# Antibody Fv variants against CsdE

The target is the sulfur acceptor protein CsdE from Gammaproteobacteria, its residues written without a prefix: MTELNRNAIQAQLKACTSKEATFKELVSLSKQLERLTDAEKIEENKVKGCESAVWLIERQENGVCSFKADSDAKLMRGVLMVILSLANGHSKAELQATDLAAELNEFNLSSYLTSSRTNGILGILQQIQT

The starting Fv, numbered sequentially along its heavy (H:) and light (L:) chains: VH: EVQLVESGGGLVQPGGSLKLSCAASGFTFSNYTMNWVRQAPGKGLEWVARIDPIKLLGDTYYADSVKDRFTISRDDSKNTAYLQMNNLKTEDTAVYYCARTDMSRGDAFDYWGQGTLVTVSS VL: QTVVTQEPSLTVSPGGTVTLTCGSSTGAITTKHIVNWVQQKPGQAPRGLIGSKGKKVSGTPARFSGSLLGGKAALTLSGVQPEDEAEYYCLLMGRRLWVFGGGTKLTVL

Predicted starting complex, target first:
């Protein structure tokens, strides 16, 4: 199930008071991410600039965007659950009009974010908005 | 024919509670974001809350003026959106409209109900 | 909080052209913003006119067009009709929230 409510995810992560608690919650979220098939993990779907491999697939129906994502890194899969909760079920116009990076900063993820991980995440957000 | 019909308005004292309903027909309700917008007597429009389509897990957003006092919800099996209003204040007095957002047409507020009056007075 | 500013009132002659503007306290309005326009005639419920990127709601007359002009959103009425006398609201999305402008009363004389 990749469709957890953003408010529920935010509440779970904001309740974390240590680096260890945050990482445990990201691992828990990672187990809920629907994994991509090998047929879906192709170069066209790969997000560039990520430290670990990340794939992102977009569908649109009736003006509504739906994304699927995967990574070979467990903690990144947890972060992808957060990102999908921000992006799925919205029009492209809304996504383009939204500072997704600012929204992601509200999820208490600073203990995970290095500069290289931050750059990779910004690339994912930019692709969602394209 | 798209129709939105609000109900549940009335007179309530400050601190009281009221629940509004917006009954929808003529479209696939589960595909649309639903909004509440209010208009105080003689004043302009003020956006209150929205709830995204069922496919979005029902994400909700609120104006700061009503956050933590109002709750928007939906029941797609009844084609109905709701606004639970708690701890009402005199400044909440308004006509409350529901409106849908059509994501395929630029997120436009294309169809509106006729409104239901909420009066908060001692 | 974001403030959305519109002219309080404007007057136009039948057949004339008028442009209503919509500005944001947070800065220039660009193609990355969602702007809506809504019409409310006296004693009536509002109706949508135009969504983002100038997309017209079904039934919006051709004389209405939405655009960006000098960092503001603009609603232009060309060939104004007497029935266009109404209050016009713009609304912007910011941080997933909608904010209405104060509205423009358009008088057709």
């Amino acid at each position: 199930m990749t469709e957890l409510n953003r408010n529920a995810i935010q509440a779970q992560l904001k309740a974390c008071t240590s680096k260890e608690a945050t990482f445990k919650e990201l691992v828990s979220l990672s187990k809920q991410l629907e994994r991509l098939t090998d047929a879906e993990k192709i170069e066209e779907n790969k997000v560039k600039g990520c430290e670990s491999a990340v794939w992102l697939i977009e569908r649109q129906e009736n003006g509504v965007c739906s994304f699927k994502a995967d990574s070979d890194a467990k903690l990144m899969r947890g972060v992808l659950m957060v990102i999908l909760s921000l992006a799925n079920g919205h029009s492209k116009a809304e996504l383009q009009a939204t500072d997704l990076a600012a929204e992601l900063n509200e999820f208490n993820l600073s203990s995970y974010l290095t500069s290289s991980r931050t750059n990779g995440i910004l690339g994912i957000l930019q692709q969602i908005q394209t | 024919e798209v129709q939105l019909v609000e109900s549940g308005g009335g007179l309530v004292q400050p601190g009281g509670s009221l629940k509004l309903s917006c009954a929808a027909s003529g479209f696939t309700f589960s595909n649309y974001t639903m909004n509440w917008v209010r208009q105080a007597p003689g004043k302009g429009l003020e956006w209150v809350a929205r709830i995204d389509p069922i496919k979005l897990l029902g994400d909700t957003y609120y104006a700061d003026s009503v956050k933590d006092r109002f709750t928007i919800s939906r029941d797609d099996s009844k084609n109905t959106a709701y606004l639970q209003m708690n701890n009402l204040k005199t400044e909440d007095t308004a006509v409350y409209y529901c409106a849908r957002t059509d994501m395929s047409r630029g997120d436009a507020f294309d169809y509106w109900g006729q409104g239901t009056l909420v009066t908060v007075s001692s | 909080q974001t403030v959305v500013t519109q002219e309080p009132s404007l007057t136009v002659s039948p057949g004339g052209t008028v442009t209503l503007t919509c500005g944001s306290s947070t800065g220039a309005i660009t193609t990355k913003h969602i702007v809506n326009w809504v019409q409310q005639k006296p004693g009536q419920a509002p109706r949508g006119l135009i969504g983002s990127k100038g997309k017209k709601v079904s039934g919006t007359p051709a004389r209405f067009s939405g655009s960006l002009l000098g960092g503001k959103a603009a609603l232009t009425l060309s060939g104004v009709q007497p029935e266009d006398e109404a209050e016009y609201y713009c609304l912007l999305m910011g941080r997933r929230l909608w904010v209405f402008g104060g509205g423009t009363k358009l008088t057709v004389l």

Every structure and binding outcome here is computed, and none is measured.

## Candidate 1

Our model suggests that L:R96K greatly hinders recognition of the target. In CDR-L3, L:Arg96 forms salt bridges with Glu94 and Glu103, hydrogen-bonds to His90 and the Leu86 backbone, and rests against Thr98. The lysine variant has no reliable pose. Lysine keeps the charge but probably cannot reach as many partners as the branched guanidinium group. The start remains the incumbent.

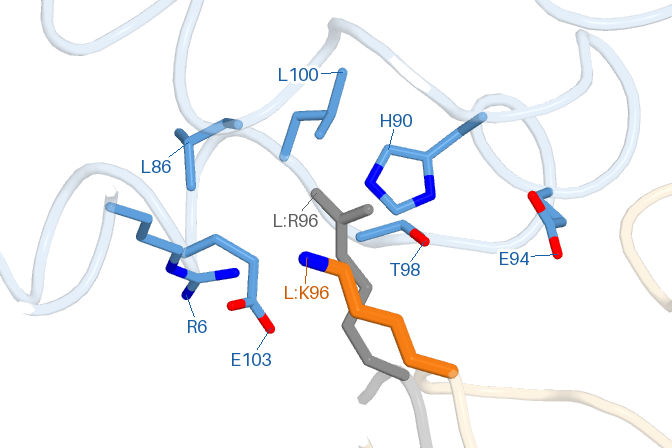
L:R96K near Leu86, His90, Glu94 and Glu103, with the old side chain gray, the new one orange and target residues blue. Dashes in these pictures mark polar contacts in a single prediction; the text follows the consensus of the predictions, so the two can differ.

## Candidate 2

Adding H:L57G to the binder should make binding much weaker, by prediction. H:Leu57, in CDR-H2, lies against Glu3. Glycine removes that side chain and loosens the backbone, and either effect may explain why this version of the loop yields no dependable complex.

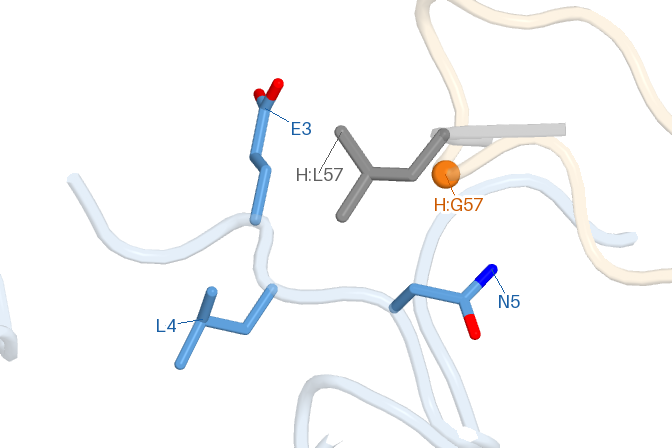
H:L57G on the incumbent's pose, with Glu3, Leu4 and Asn5.

## Candidate 3

Flagging H:D59M — predicted to bind far more loosely than the incumbent. H:Asp59 in CDR-H2 only grazes Asn5, Arg6, Ser85 and His90, yet the variant cannot be placed with confidence. A hydrophobic side chain may suit this polar patch poorly, though such light contacts do not explain so large a loss.

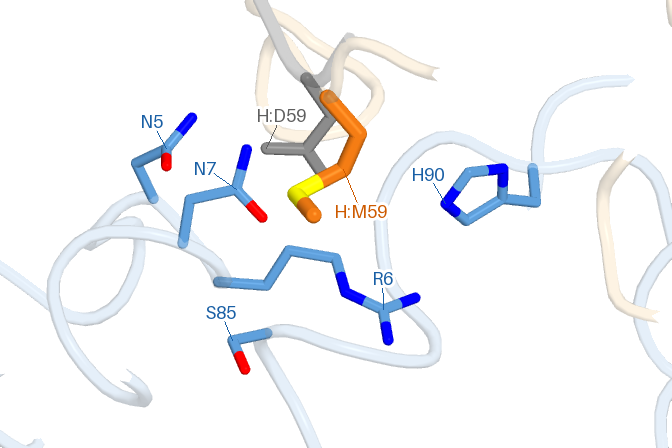
H:D59M on the incumbent's pose, with Asn5, Arg6, Ser85 and His90.

## Candidate 4

Swap in H:L57S and the Fv is expected to end up a much weaker binder. Leucine's packing against Glu3 is again given up, and the pose is uncertain. In the starting loop, a small polar side chain appears unable to stand in for it.

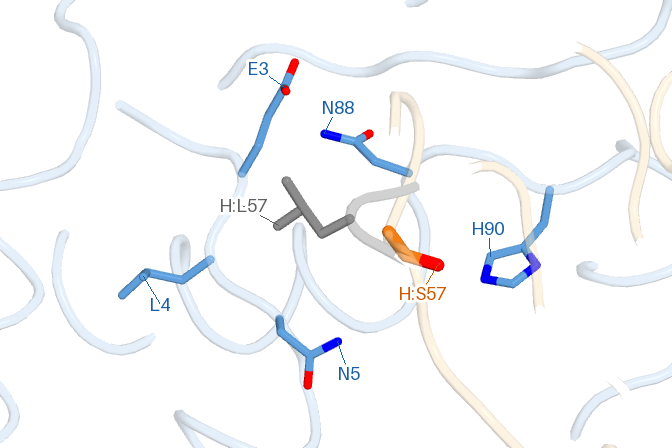
H:L57S on the incumbent's pose, with Glu3, Leu4, Asn5 and Asn88.

## Candidate 5

Our model suggests that H:G58S hinders recognition. H:Gly58 in CDR-H2 has no consistent target contact, and the serine variant has no trustworthy pose, so contacts offer no explanation. The loop may need a backbone shape that glycine adopts more easily.

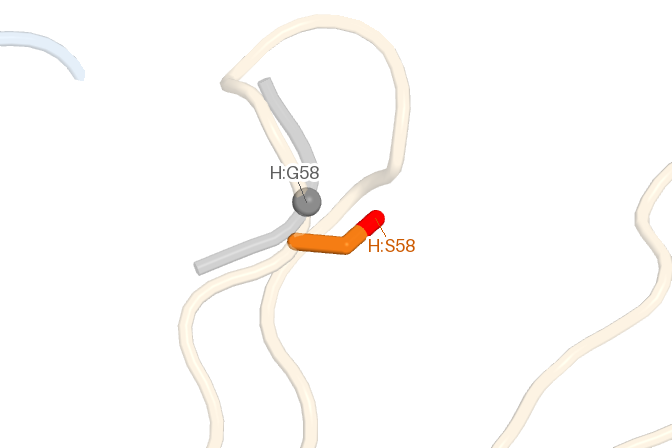
H:G58S, with no target residue near enough to draw.

## Candidate 6

Adding H:L56Y is predicted to make binding tighter. H:Leu56 in CDR-H2 sits against Gly89. Tyrosine keeps that contact, extends to Val64 and hydrogen-bonds to Asn62. Its broad ring and polar tip plausibly outweigh the loss of the hydrogen bond between L:Arg96 and His90. This candidate becomes the incumbent.

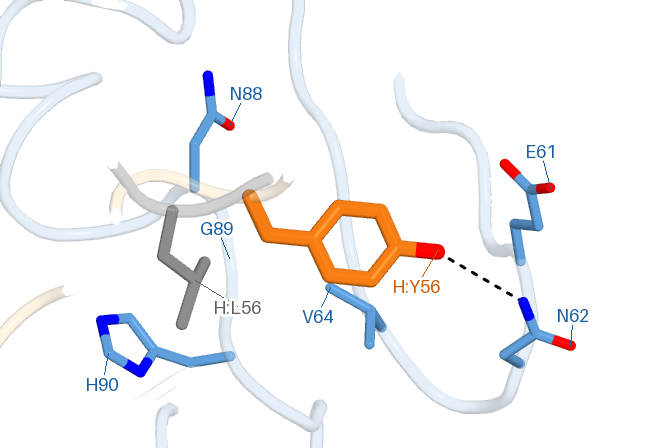
H:L56Y with Asn62, Val64 and Gly89.

## Candidate 7

Flagging H:L57G, now beside H:Tyr56 — modelled as tighter than the incumbent. Here H:Leu57 leans on Asn88, whereas glycine makes backbone hydrogen bonds to Asn5 and the Leu4 main chain. H:Tyr56 picks up Asn88, H:Met103 reaches Gly89, and H:Asp59 bonds to the Arg6 backbone. H:Asp52 and H:Asp59 both lose their hydrogen bonds to His90.

The same replacement fares badly in candidate 2, so its effect depends on H:Tyr56. Perhaps the ring anchors the loop well enough for a flexible neighbor to settle against the target. Both replacements carry forward.

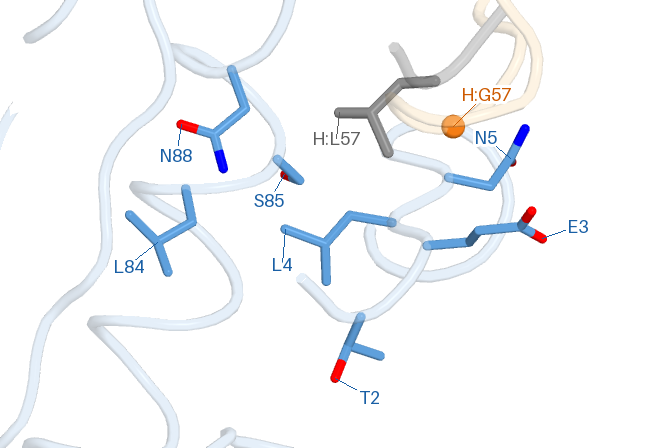
H:L57G with Leu4, Asn5 and Asn88.

## Candidate 8

Swap in H:S104H and the Fv ends up a far weaker binder in the model. H:Ser104 in CDR-H3 brushes Asn62 and Gly63. The variant docks differently, with histidine just reaching Ala11. The larger ring may not fit the original arrangement.

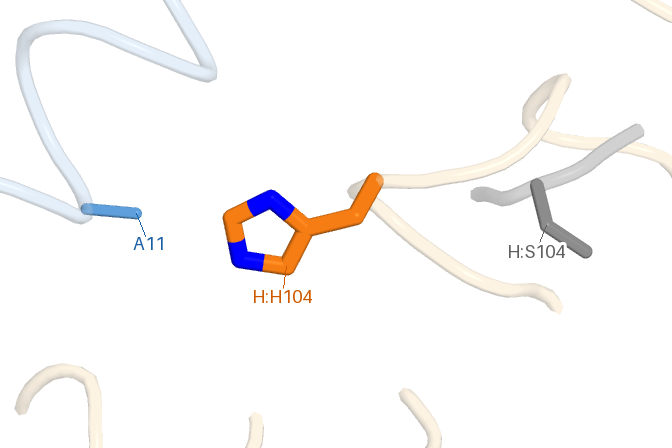
H:S104H with Ala11, the incumbent laid onto the variant's pose.

## Candidate 9

Our model suggests that H:D59R hinders recognition. Aspartate lies against Arg6 and hydrogen-bonds to its backbone. Arginine loses that bond, although it packs against Arg6 and His90 and bonds to His90 and the Ser85 and Asn88 backbones. Positive charge beside Arg6 may cost more than these contacts return. Together with the methionine result, this suggests that a short, acidic side chain fits better.

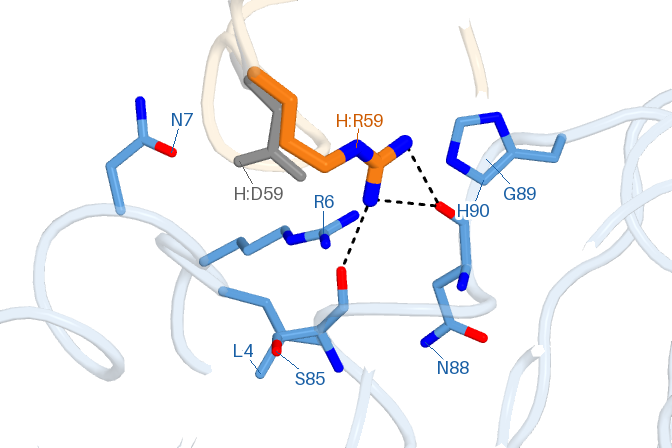
H:D59R with Arg6, Ser85, Asn88 and His90.

## Candidate 10

Adding H:Y56N and H:G58S should make computed binding much weaker. H:Tyr56 covers Val64, Asn88 and Gly89, while H:Gly58 skims Asn5. No reliable pose emerges for the pair. Losing the ring is a plausible cause, but H:G58S is also unfavorable alone in the starting design, so both may contribute.

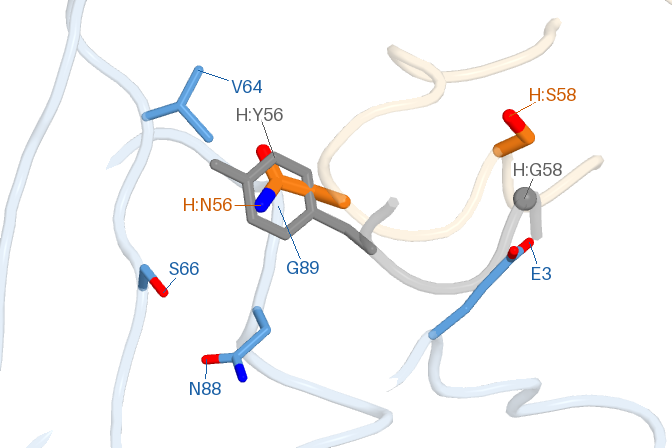
H:Y56N and H:G58S with Val64, Asn88 and Gly89.

## Candidate 11

Flagging H:R50T — expected to be far looser than the incumbent. H:Arg50 in CDR-H2 forms a salt bridge with Glu94. Short, neutral threonine cannot supply one, which probably explains why the variant finds no convincing placement.

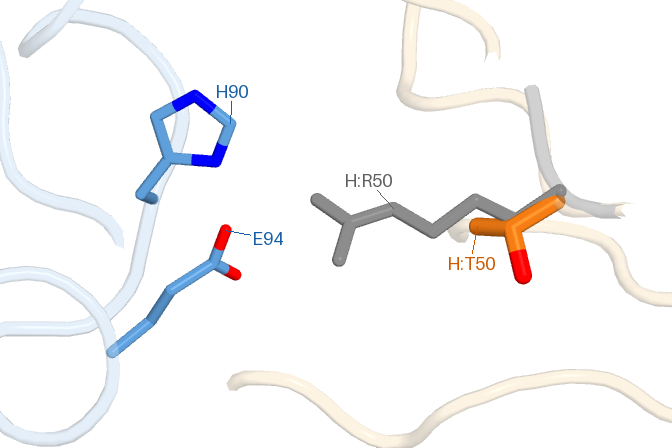
H:R50T on the incumbent's pose, with His90 and Glu94.

## Candidate 12

Swap in H:Y56S and predicted binding ends up much weaker. Serine retains a hydroxyl but lacks the ring that spans Val64, Asn88 and Gly89, and the pose becomes uncertain. With leucine also trailing tyrosine, broad packing surface seems to be what matters here.

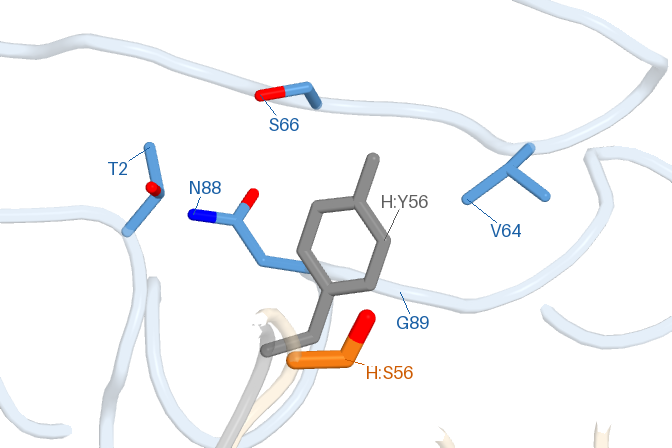
H:Y56S with Val64, Ser66, Asn88 and Gly89.

## Candidate 13

Our model suggests that H:I54R with L:R95K strongly hinders recognition. H:Ile54 in CDR-H2 has only glancing contact with Glu3, and L:Arg95 in CDR-L3 has no regular target partner. The variant cannot be positioned reliably. The contacts do not explain the loss, and neither replacement can be singled out.

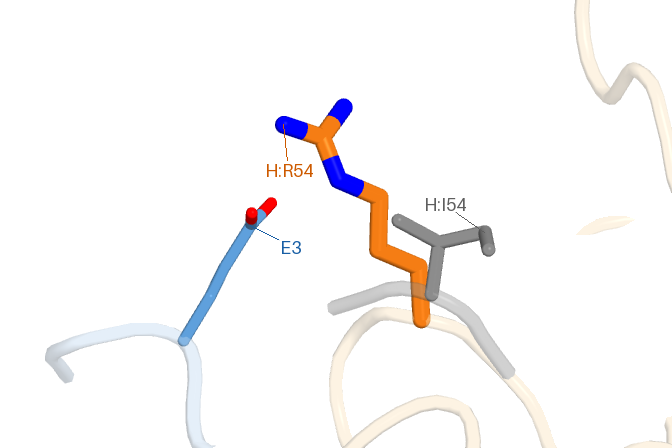
H:I54R on the incumbent's pose, with Glu3.

## Candidate 14

Adding H:G58E and L:K53E is expected to make binding much weaker. H:Gly58 lightly touches Asn5, as L:Lys53 in CDR-L2 does Gln96. The variant adopts another pose, where H:Glu58 has no stable contact and L:Glu53 grazes Glu3. Extra negative charge may be unwelcome at a site containing Glu94 and Glu103, but the two effects are not separated.

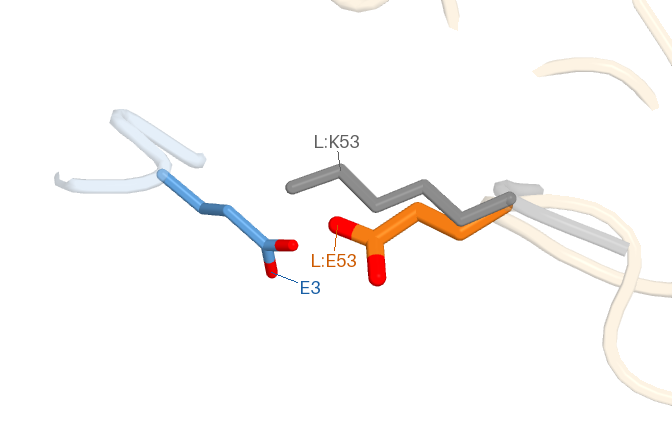
L:K53E with Glu3, the incumbent laid onto the variant's pose.

## Candidate 15

Flagging H:P53L with L:M93F — predicted to be far tighter than the incumbent. In CDR-L3, L:Met93 rests on Glu94, while phenylalanine covers both Glu94 and Ala97 along a target helix. In CDR-H2, H:Pro53 has no lasting contact, and leucine just reaches Val64 and Gly89.

Nearby contacts shift too. H:Lys55 gains a backbone-to-backbone hydrogen bond with Glu3, H:Asp59 bonds to Asn5, and H:Tyr56 trades Val64 for Ser66. H:Gly57 loses its bond to Leu4, and H:Met103 leaves Gly89. Wider helix coverage and a loop freed from proline could both help, though neither replacement is tested alone. Both join the incumbent.

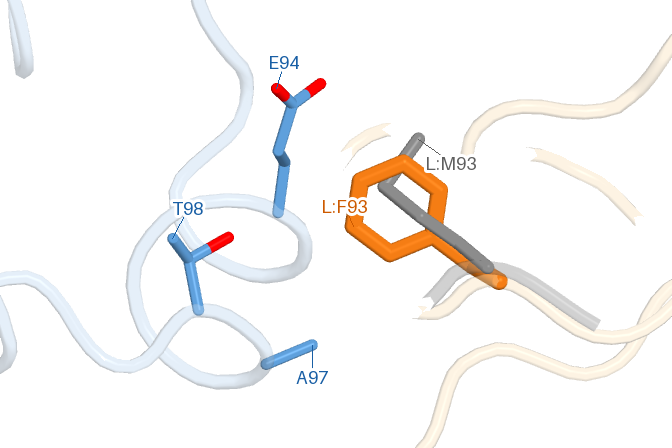
L:M93F with Glu94, Ala97 and Thr98.

## Candidate 16

Swap in H:L53R and L:K32E and the modelled Fv ends up a much weaker binder. H:Leu53 skims Val64 and Gly89, and L:Lys32 in CDR-L1 skims Gln96 and Ala97. The variant has no dependable pose. Either a charge beside Val64 or the light-chain charge reversal could be responsible, and these faint contacts do not settle which.

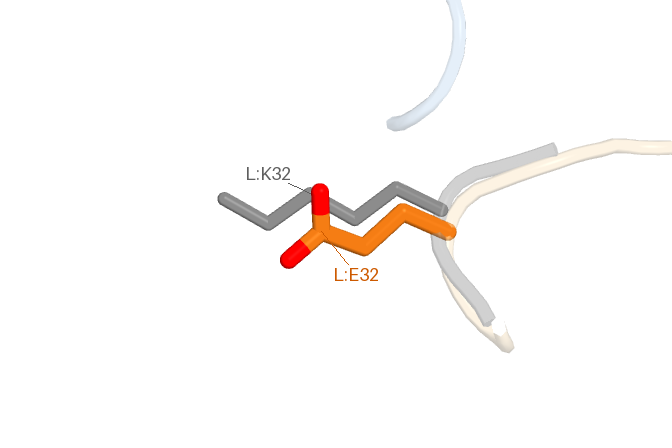
L:K32E on the incumbent's pose, with no target residue near enough to draw.

## Final design and target preferences

The best design overall is candidate 15, which carries H:P53L, H:L56Y, H:L57G and L:M93F. It has a confidently modelled interface and is predicted to bind far better than the start.

Its sequence: VH: EVQLVESGGGLVQPGGSLKLSCAASGFTFSNYTMNWVRQAPGKGLEWVARIDLIKYGGDTYYADSVKDRFTISRDDSKNTAYLQMNNLKTEDTAVYYCARTDMSRGDAFDYWGQGTLVTVSS VL: QTVVTQEPSLTVSPGGTVTLTCGSSTGAITTKHIVNWVQQKPGQAPRGLIGSKGKKVSGTPARFSGSLLGGKAALTLSGVQPEDEAEYYCLLFGRRLWVFGGGTKLTVL

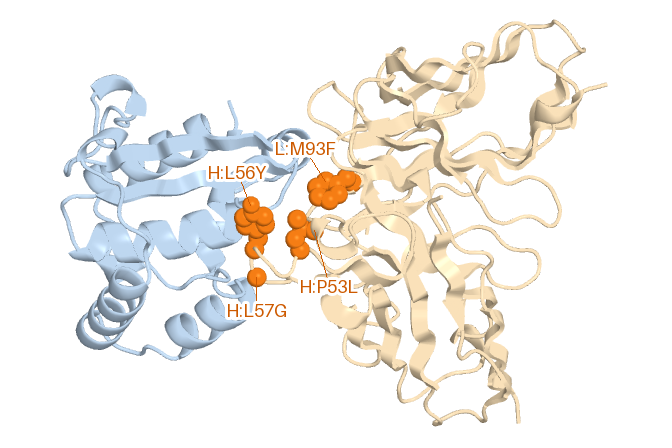
The whole final complex, with the target pale blue, the binder pale orange and side chains that differ from the start as orange spheres.

On CsdE's acidic helical surface, the predictions favor arginines: H:Arg50 for Glu94, and L:Arg96 for both Glu94 and Glu103. Hydrophobic side chains accompany them, with L:Ile34 and L:Phe93 over Glu94 and Ala97, and H:Met103 against Val64, His90 and Ser91. H:Asp107 adds a hydrogen bond to Ser91. None of these supporting positions is varied alone.

In CDR-H2, the predictions favor a broad aromatic ring at H:56, over Ser66, Asn88 and Gly89, and a short acid at H:59, beside Asn5 and Arg6. Glycine is preferred at H:58, but at H:57 only with H:Tyr56 present. H:Leu53 and L:Phe93 are favored as a pair.

They argue against replacing either arginine (even with lysine at L:96), shrinking H:56, putting a long hydrophobic or basic side chain at H:59, or enlarging H:Ser104 to histidine.